# Mutational analysis of a nanobody designed against an aldo/keto reductase

The target is an aldo/keto reductase from the Terrabacteria group.

Target sequence: MIATKVGFAYDPADGLREDASPARLRAQVEENLRRLGRDHLDVVNLRIVRRPGRDRVAESFGALAALREAGLIRHLGLSNVRLDHLDEAQAIAPVVCVQNTYALDNRGDQDALLRECGARQVAYVP

Starting nanobody sequence, numbered sequentially: EVQLQESGGGLVQAGGSLRLSCAASGSISSIKATGWYRQAPGKQREVVAVITKAGVLYYVDSVKGRFTISRDNAKNTVYLQMNSLKPEDTAVYYCNVLLNPDTGDREWGKGTLVTVSS

The two are predicted to dock like this:
């Protein structure tokens, strides 16, 4: 089972940046399908580039959910998210996993998210 | 079990048009999406277009603006209208239905050959 992350780009001048419009997500999924030579991707994680007050996930996750509905993605996941992101995404489509960095300076928020993932049967991948 | 009947393939000159049909029978209420895939000689099979049960559309970039997928629910038939055909569109076109998005269960048609001559 292969996991693919989408929703971001690396610019040598500007570093990591959000690249998560519906059109960009479709293009990223298409590139991965071609590169892997497959009819579908097993797990696609939407990686959030956090922007306080401006990082809602509904539009981007909705685009991936449409690709899952079309059979191009089997399972959806999230990366670098808060609990409010998971809530928003799950209102749209099933989420199979969350992949976050667990660090000392965000332990409280990550502990709550970890507990909720356990309660909701969502795999937490540090 | 779902059965698929494809039709509409053939030989056409570049710039021409064809309309492929995929008629479904059997357990059609289980169909979640219907799509067209193609495989050119020596290449991997690739998605061309998909229409979901809810009516959501997907097209691979190379066919956008030239191909249109549509559905006639009364006939349980999905169409692929292919305009402005290019020699690069030459392939066997397969109809496919997604039955279970969680397991990836699918049913495939036998394929219909489209040949685009220059």

All structures and binding outcomes described here are computational predictions, and none has been measured.

1. Asp102Phe is expected to reduce affinity sharply relative to the starting design, the initial baseline. In the binder's CDR3 loop, Asp102 forms a salt bridge with target Arg68 and a backbone hydrogen bond with target Arg74. Phenylalanine has no charge to pair with an arginine, which may be why the mutant cannot be placed reliably on the target.

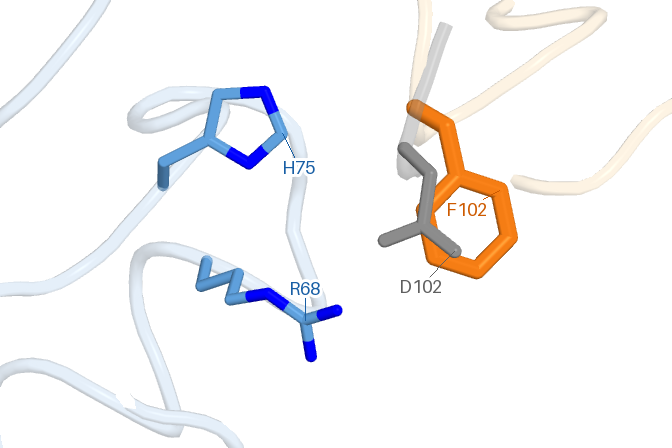
Asp102Phe, with the old side chain in gray, the new one in orange, and target Arg68 and His75 in blue. Each close-up shows one of several predicted models, with close polar atoms joined by dashes; the text counts only contacts that most of the models share.

2. With Val50Phe/Ala54His, predicted binding is much weaker. In the baseline CDR2, Val50 rests against target Ala70 and Ala54 grazes target Glu69. No dependable binding mode emerges for the mutant. Both replacements are larger and could crowd this target helix, but their effects cannot be separated.

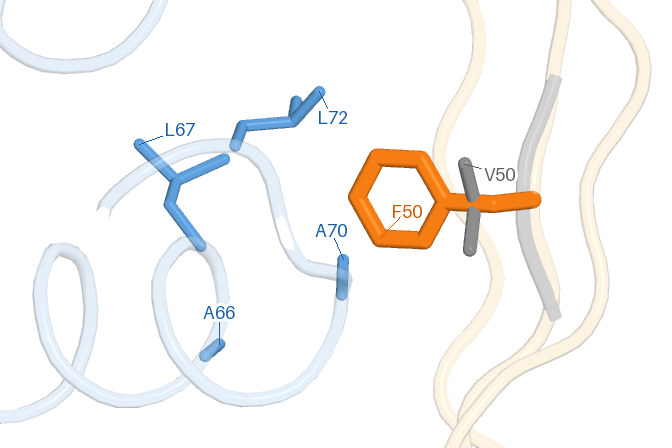
Val50Phe, overlaid on the baseline pose, with target Ala66, Leu67, Ala70 and Leu72.

3. Pro101Tyr reduces predicted binding. Binder Pro101 makes only marginal contact with target Arg74, and the mutant's placement is uncertain, so the contacts do not explain the result. A bulky ring may be hard to accommodate beside the salt bridge of binder Asp102.

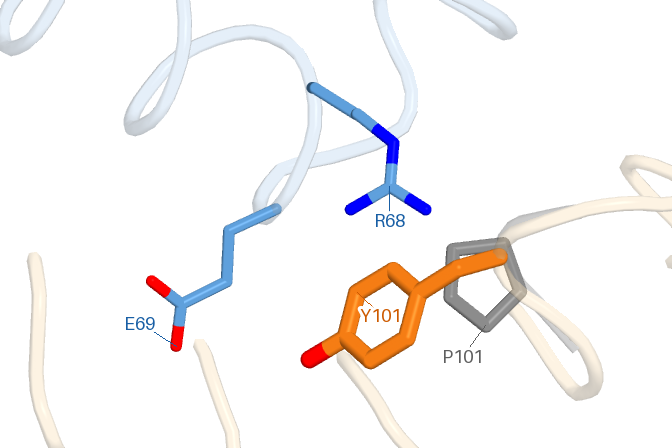
Pro101Tyr with target Arg68 and Glu69.

4. For Val56Lys/Gly104Glu, predicted binding is greatly reduced. Both binder positions lie at the fringe of the interface, Val56 near target Ala66 and Glu69, and Gly104 near target Arg74. The new charges look complementary to Glu69 and Arg74, yet no credible complex is predicted. Nearby opposite charges are apparently not enough, and the cause of the loss is unresolved.

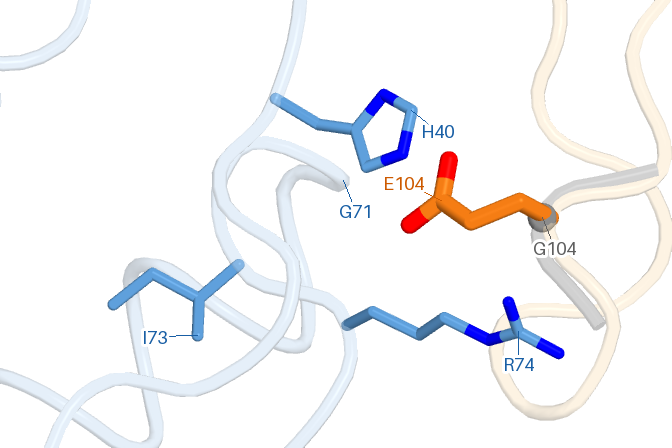
Gly104Glu with target His40, Gly71, Ile73 and Arg74.

5. Val50Leu/Asp102Glu gives weaker predicted binding. The mutations preserve the binder's hydrophobic character opposite target Ala70 and its negative charge opposite target Arg68, but each adds a carbon. The mutant has no well-defined pose, suggesting that side-chain size matters at one or both sites.

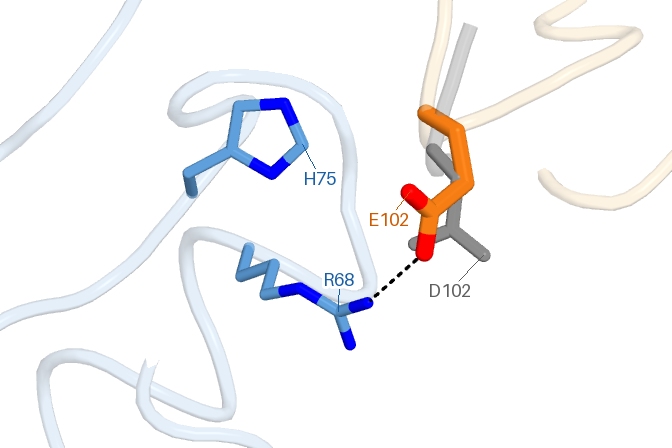
Asp102Glu with target Arg68 and His75.

6. Tyr59Phe/Arg106Asn is expected to reduce affinity substantially, and the starting design remains the baseline. Binder Tyr59 only brushes target Glu30, whereas binder Arg106 hydrogen-bonds to the backbone of target Gly71. The mutant's orientation is uncertain. Asparagine may be too short to reach that backbone, although loss of the tyrosine hydroxyl could also contribute.

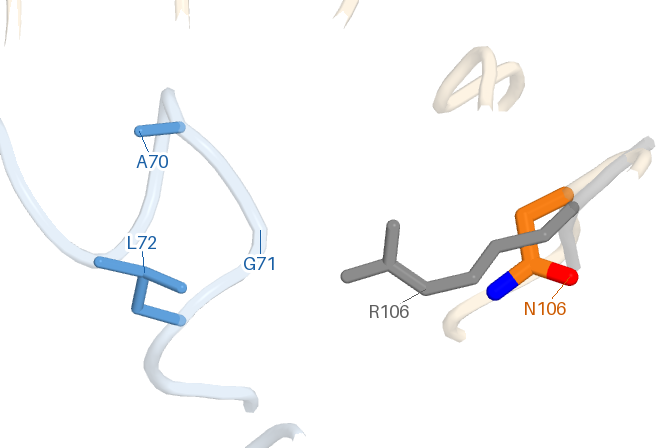
Arg106Asn with target Ala70, Gly71 and Leu72.

7. With Tyr58Phe/Pro101Val, predicted binding is improved, and this mutant becomes the baseline. In CDR2, Phe58 gives up the tyrosine's hydrogen bond to target Glu30 but keeps its ring against target Leu67 and Leu72. In CDR3, Val101 lies against target Arg68 and Glu69, whereas proline hardly reached the target. Binder Leu98 also gains contact with target Gly71, while binder Thr52 loses its packing against target Glu69. Closer CDR3 packing or a less polar ring beside the leucines could account for the gain.

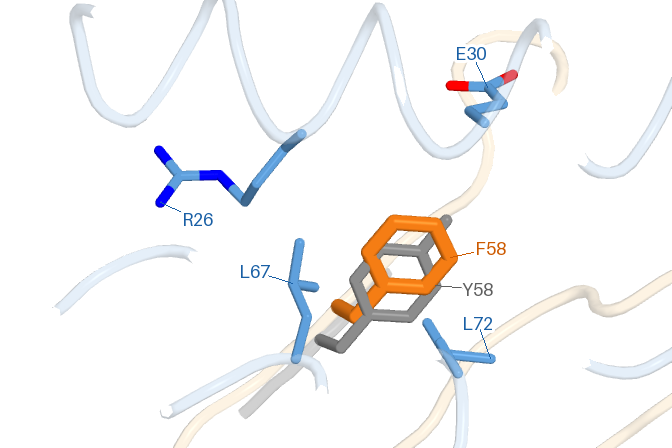
Tyr58Phe with target Arg26, Glu30, Leu67 and Leu72.

8. Ala54Ser is expected to enhance affinity and is carried forward. Binder Ala54 has no consistent target contact in the baseline, whereas serine, with its added hydroxyl, hydrogen-bonds to target Glu69. The same glutamate gains a hydrogen bond and packing from binder Thr52, along with contact from binder Val56. This network around the carboxylate appears to outweigh the loss of a backbone hydrogen bond between binder Thr103 and target Arg74.

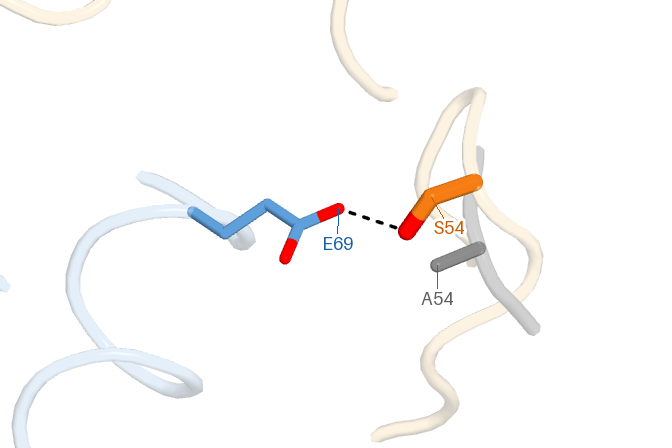
Ala54Ser with target Glu69.

9. Thr52Lys/Asp102His makes predicted binding much weaker. In the baseline, binder Thr52 hydrogen-bonds to target Glu69 and sits against target Ala70, while binder Asp102 pairs with target Arg68. The mutant yields no reliable complex. Histidine lacks the negative charge for the salt bridge, and lysine may be too long for the threonine's site; either could be responsible.

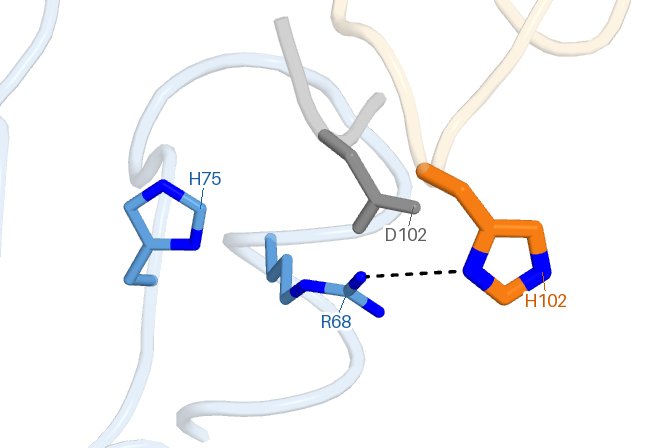
Asp102His with target Arg68 and His75.

10. For Thr52Ser/Phe58Leu, predicted binding is reduced. Binder Ser52 keeps the hydrogen bond to target Glu69 but, lacking threonine's methyl group, no longer contacts target Ala70. Binder Leu58 touches Ala70 and retains target Leu67 and Leu72, but loses the contact that the baseline's Phe58 makes with target Glu30. Framework Gln44 also separates from target Gly37. The smaller side chains may fill the interface less completely.

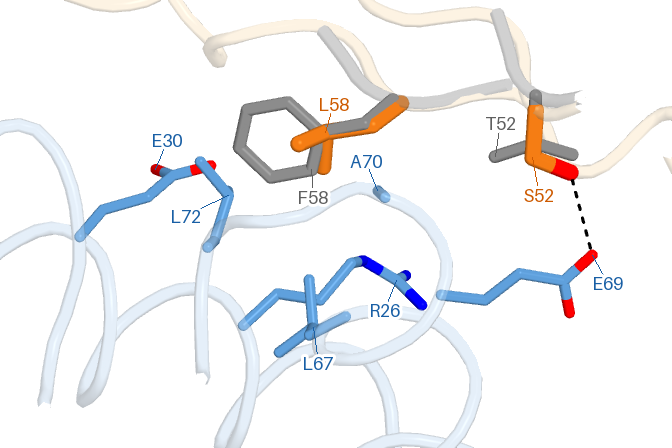
Thr52Ser/Phe58Leu with target Arg26, Glu30, Leu67, Glu69, Ala70 and Leu72.

11. Phe58Leu alone is expected to reduce affinity. The binder's leucine again meets target Leu67 and Leu72 without reaching target Glu30, and binder Val56 loses contact with target Glu69. This mutation is therefore unfavorable even with binder Thr52 intact, suggesting that a broad aromatic ring covers the patch better than a branched aliphatic group.

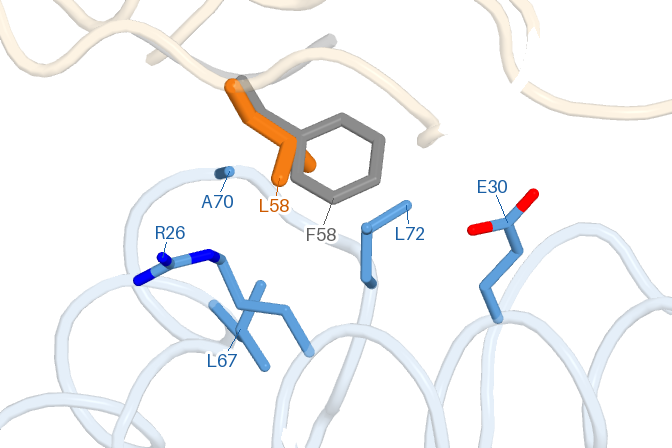
Phe58Leu with target Arg26, Glu30, Leu67, Ala70 and Leu72.

12. With Phe58Arg/Arg106Lys, predicted binding is far weaker. The first mutation puts a charge where the binder's ring meets target Leu67 and Leu72. The second keeps a positive charge but shortens the side chain that reaches the backbone of target Gly71. Either change could be costly, and the modelled complex is too uncertain to distinguish them.

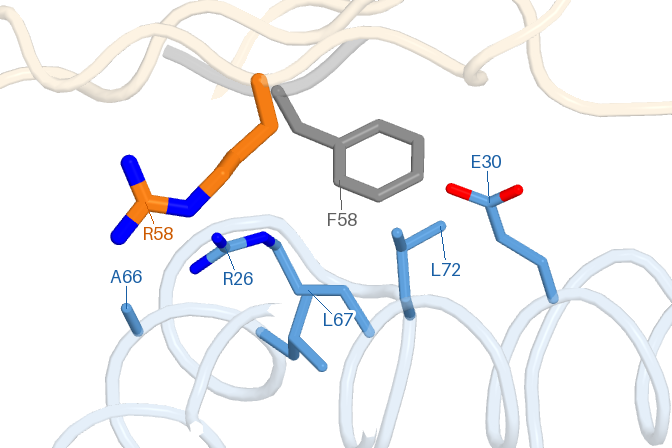
Phe58Arg, overlaid on the baseline pose, with target Arg26, Glu30, Ala66, Leu67 and Leu72.

13. Val56Asn/Gly104Met gives stronger predicted binding, and both mutations enter the baseline. Binder Asn56 replaces valine's simple contact with a hydrogen bond to target Glu69, extending the polar network in CDR2. Where binder Gly104 only skimmed target Arg74, the long, flexible methionine lies against target His40, Gly71 and Arg74. Both changes plausibly help, although neither is tested alone.

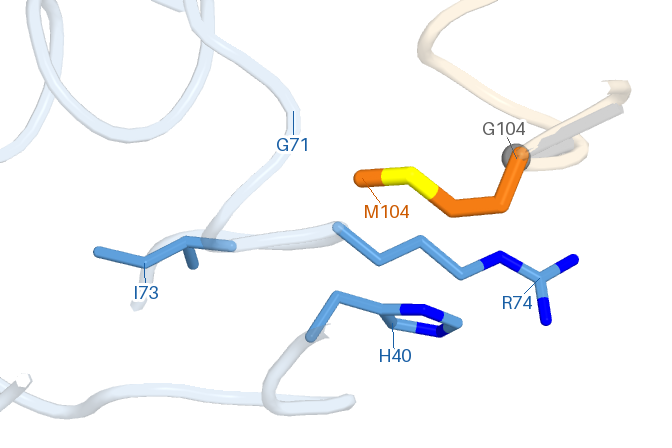
Gly104Met with target His40, Gly71, Ile73 and Arg74.

14. Phe58His/Met104Glu is expected to reduce affinity greatly. A smaller, more polar ring replaces the one that meets target Glu30, Leu67 and Leu72, and a charged side chain replaces the methionine beside target His40, Gly71 and Arg74. No convincing binding mode remains, possibly because nonpolar packing is lost at one or both sites. Mutant 4 also carries Glu104 and fares poorly, but it too has a second mutation.

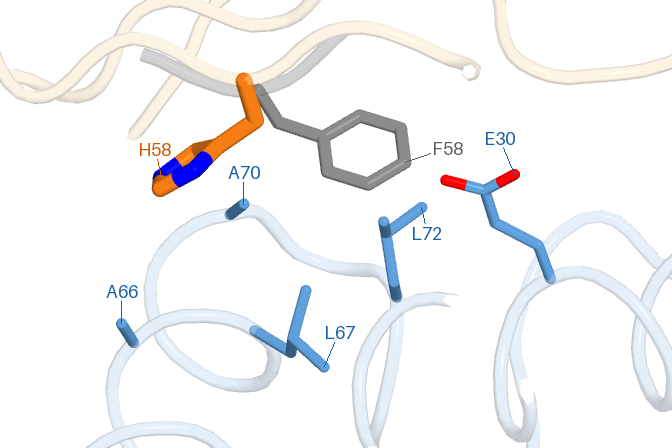
Phe58His, overlaid on the baseline pose, with target Glu30, Ala66, Leu67, Ala70 and Leu72.

15. For Val101Tyr/Met104Gln, predicted binding is weaker. Binder Tyr101 contacts target Glu69 in place of valine's partner, target Arg68. Binder Gln104 keeps target His40 and Arg74 but loses target Gly71. The result agrees with the unfavorable tyrosine in mutant 3, although the polar glutamine may also pack less well than methionine.

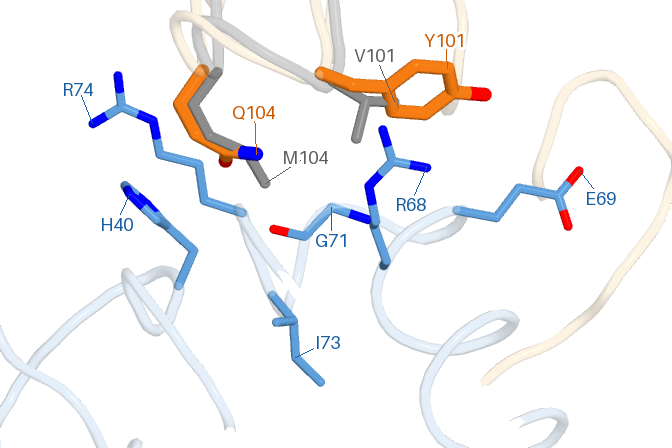
Val101Tyr/Met104Gln with target His40, Arg68, Glu69, Gly71, Ile73 and Arg74.

The best design is mutant 13, which differs from the starting nanobody by Ala54Ser/Val56Asn/Tyr58Phe/Pro101Val/Gly104Met. Its predicted binding is much stronger than that of the starting design, and its interface is modelled with confidence.

Final sequence: EVQLQESGGGLVQAGGSLRLSCAASGSISSIKATGWYRQAPGKQREVVAVITKSGNLFYVDSVKGRFTISRDNAKNTVYLQMNSLKPEDTAVYYCNVLLNVDTMDREWGKGTLVTVSS

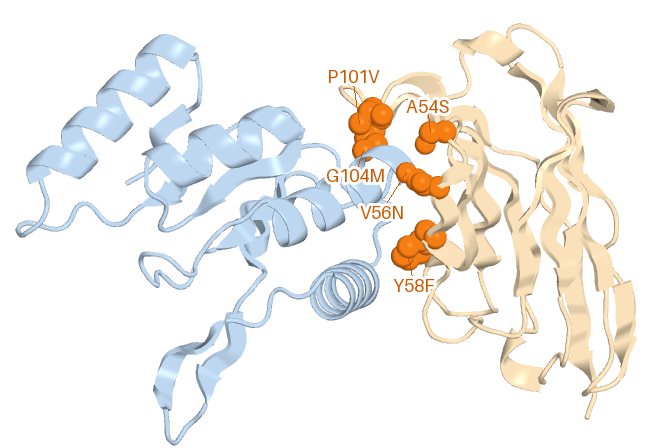
The final complex, with the target in pale blue, the binder in pale orange and the side chains that differ from the start as orange spheres.

The predictions favor a binder that surrounds the target helix at Leu67 to Ala70 and the loop that follows it. In CDR2, they favor compact, neutral, polar side chains around target Glu69: Ser54 and Asn56 supply hydrogen bonds, while Thr52 contacts both Glu69 and Ala70. Of the retained mutations, only Ala54Ser has a predicted benefit shown in isolation. Beside this polar cluster, binder Phe58 provides a nonpolar aromatic face for target Leu67 and Leu72, and the small binder residues Ala33 and Val50 cover target Ala70.

In CDR3, the preferred arrangement has Asp102 paired with target Arg68, a compact Val101 alongside it, and Arg106 reaching the backbone of target Gly71. A long, nonpolar Met104 spans target His40, Gly71 and Arg74. The framework also contributes, with Arg45 forming a salt bridge to target Asp39, Tyr37 and Trp108 lying against that aspartate, and Val47 meeting target Leu72. No mutant tests these framework positions.

The predictions most directly disfavor phenylalanine at binder position 102, tyrosine at 101 and leucine at 58. Double mutants add less certain cautions against enlarging binder Val50, replacing Thr52 or Arg106, exchanging Asp102 even for glutamate, and placing arginine or histidine at 58 or glutamate or glutamine at 104. Every mutant that introduces a new charge has much weaker predicted binding, so well-fitted neutral side chains appear to be the better way to extend this interface.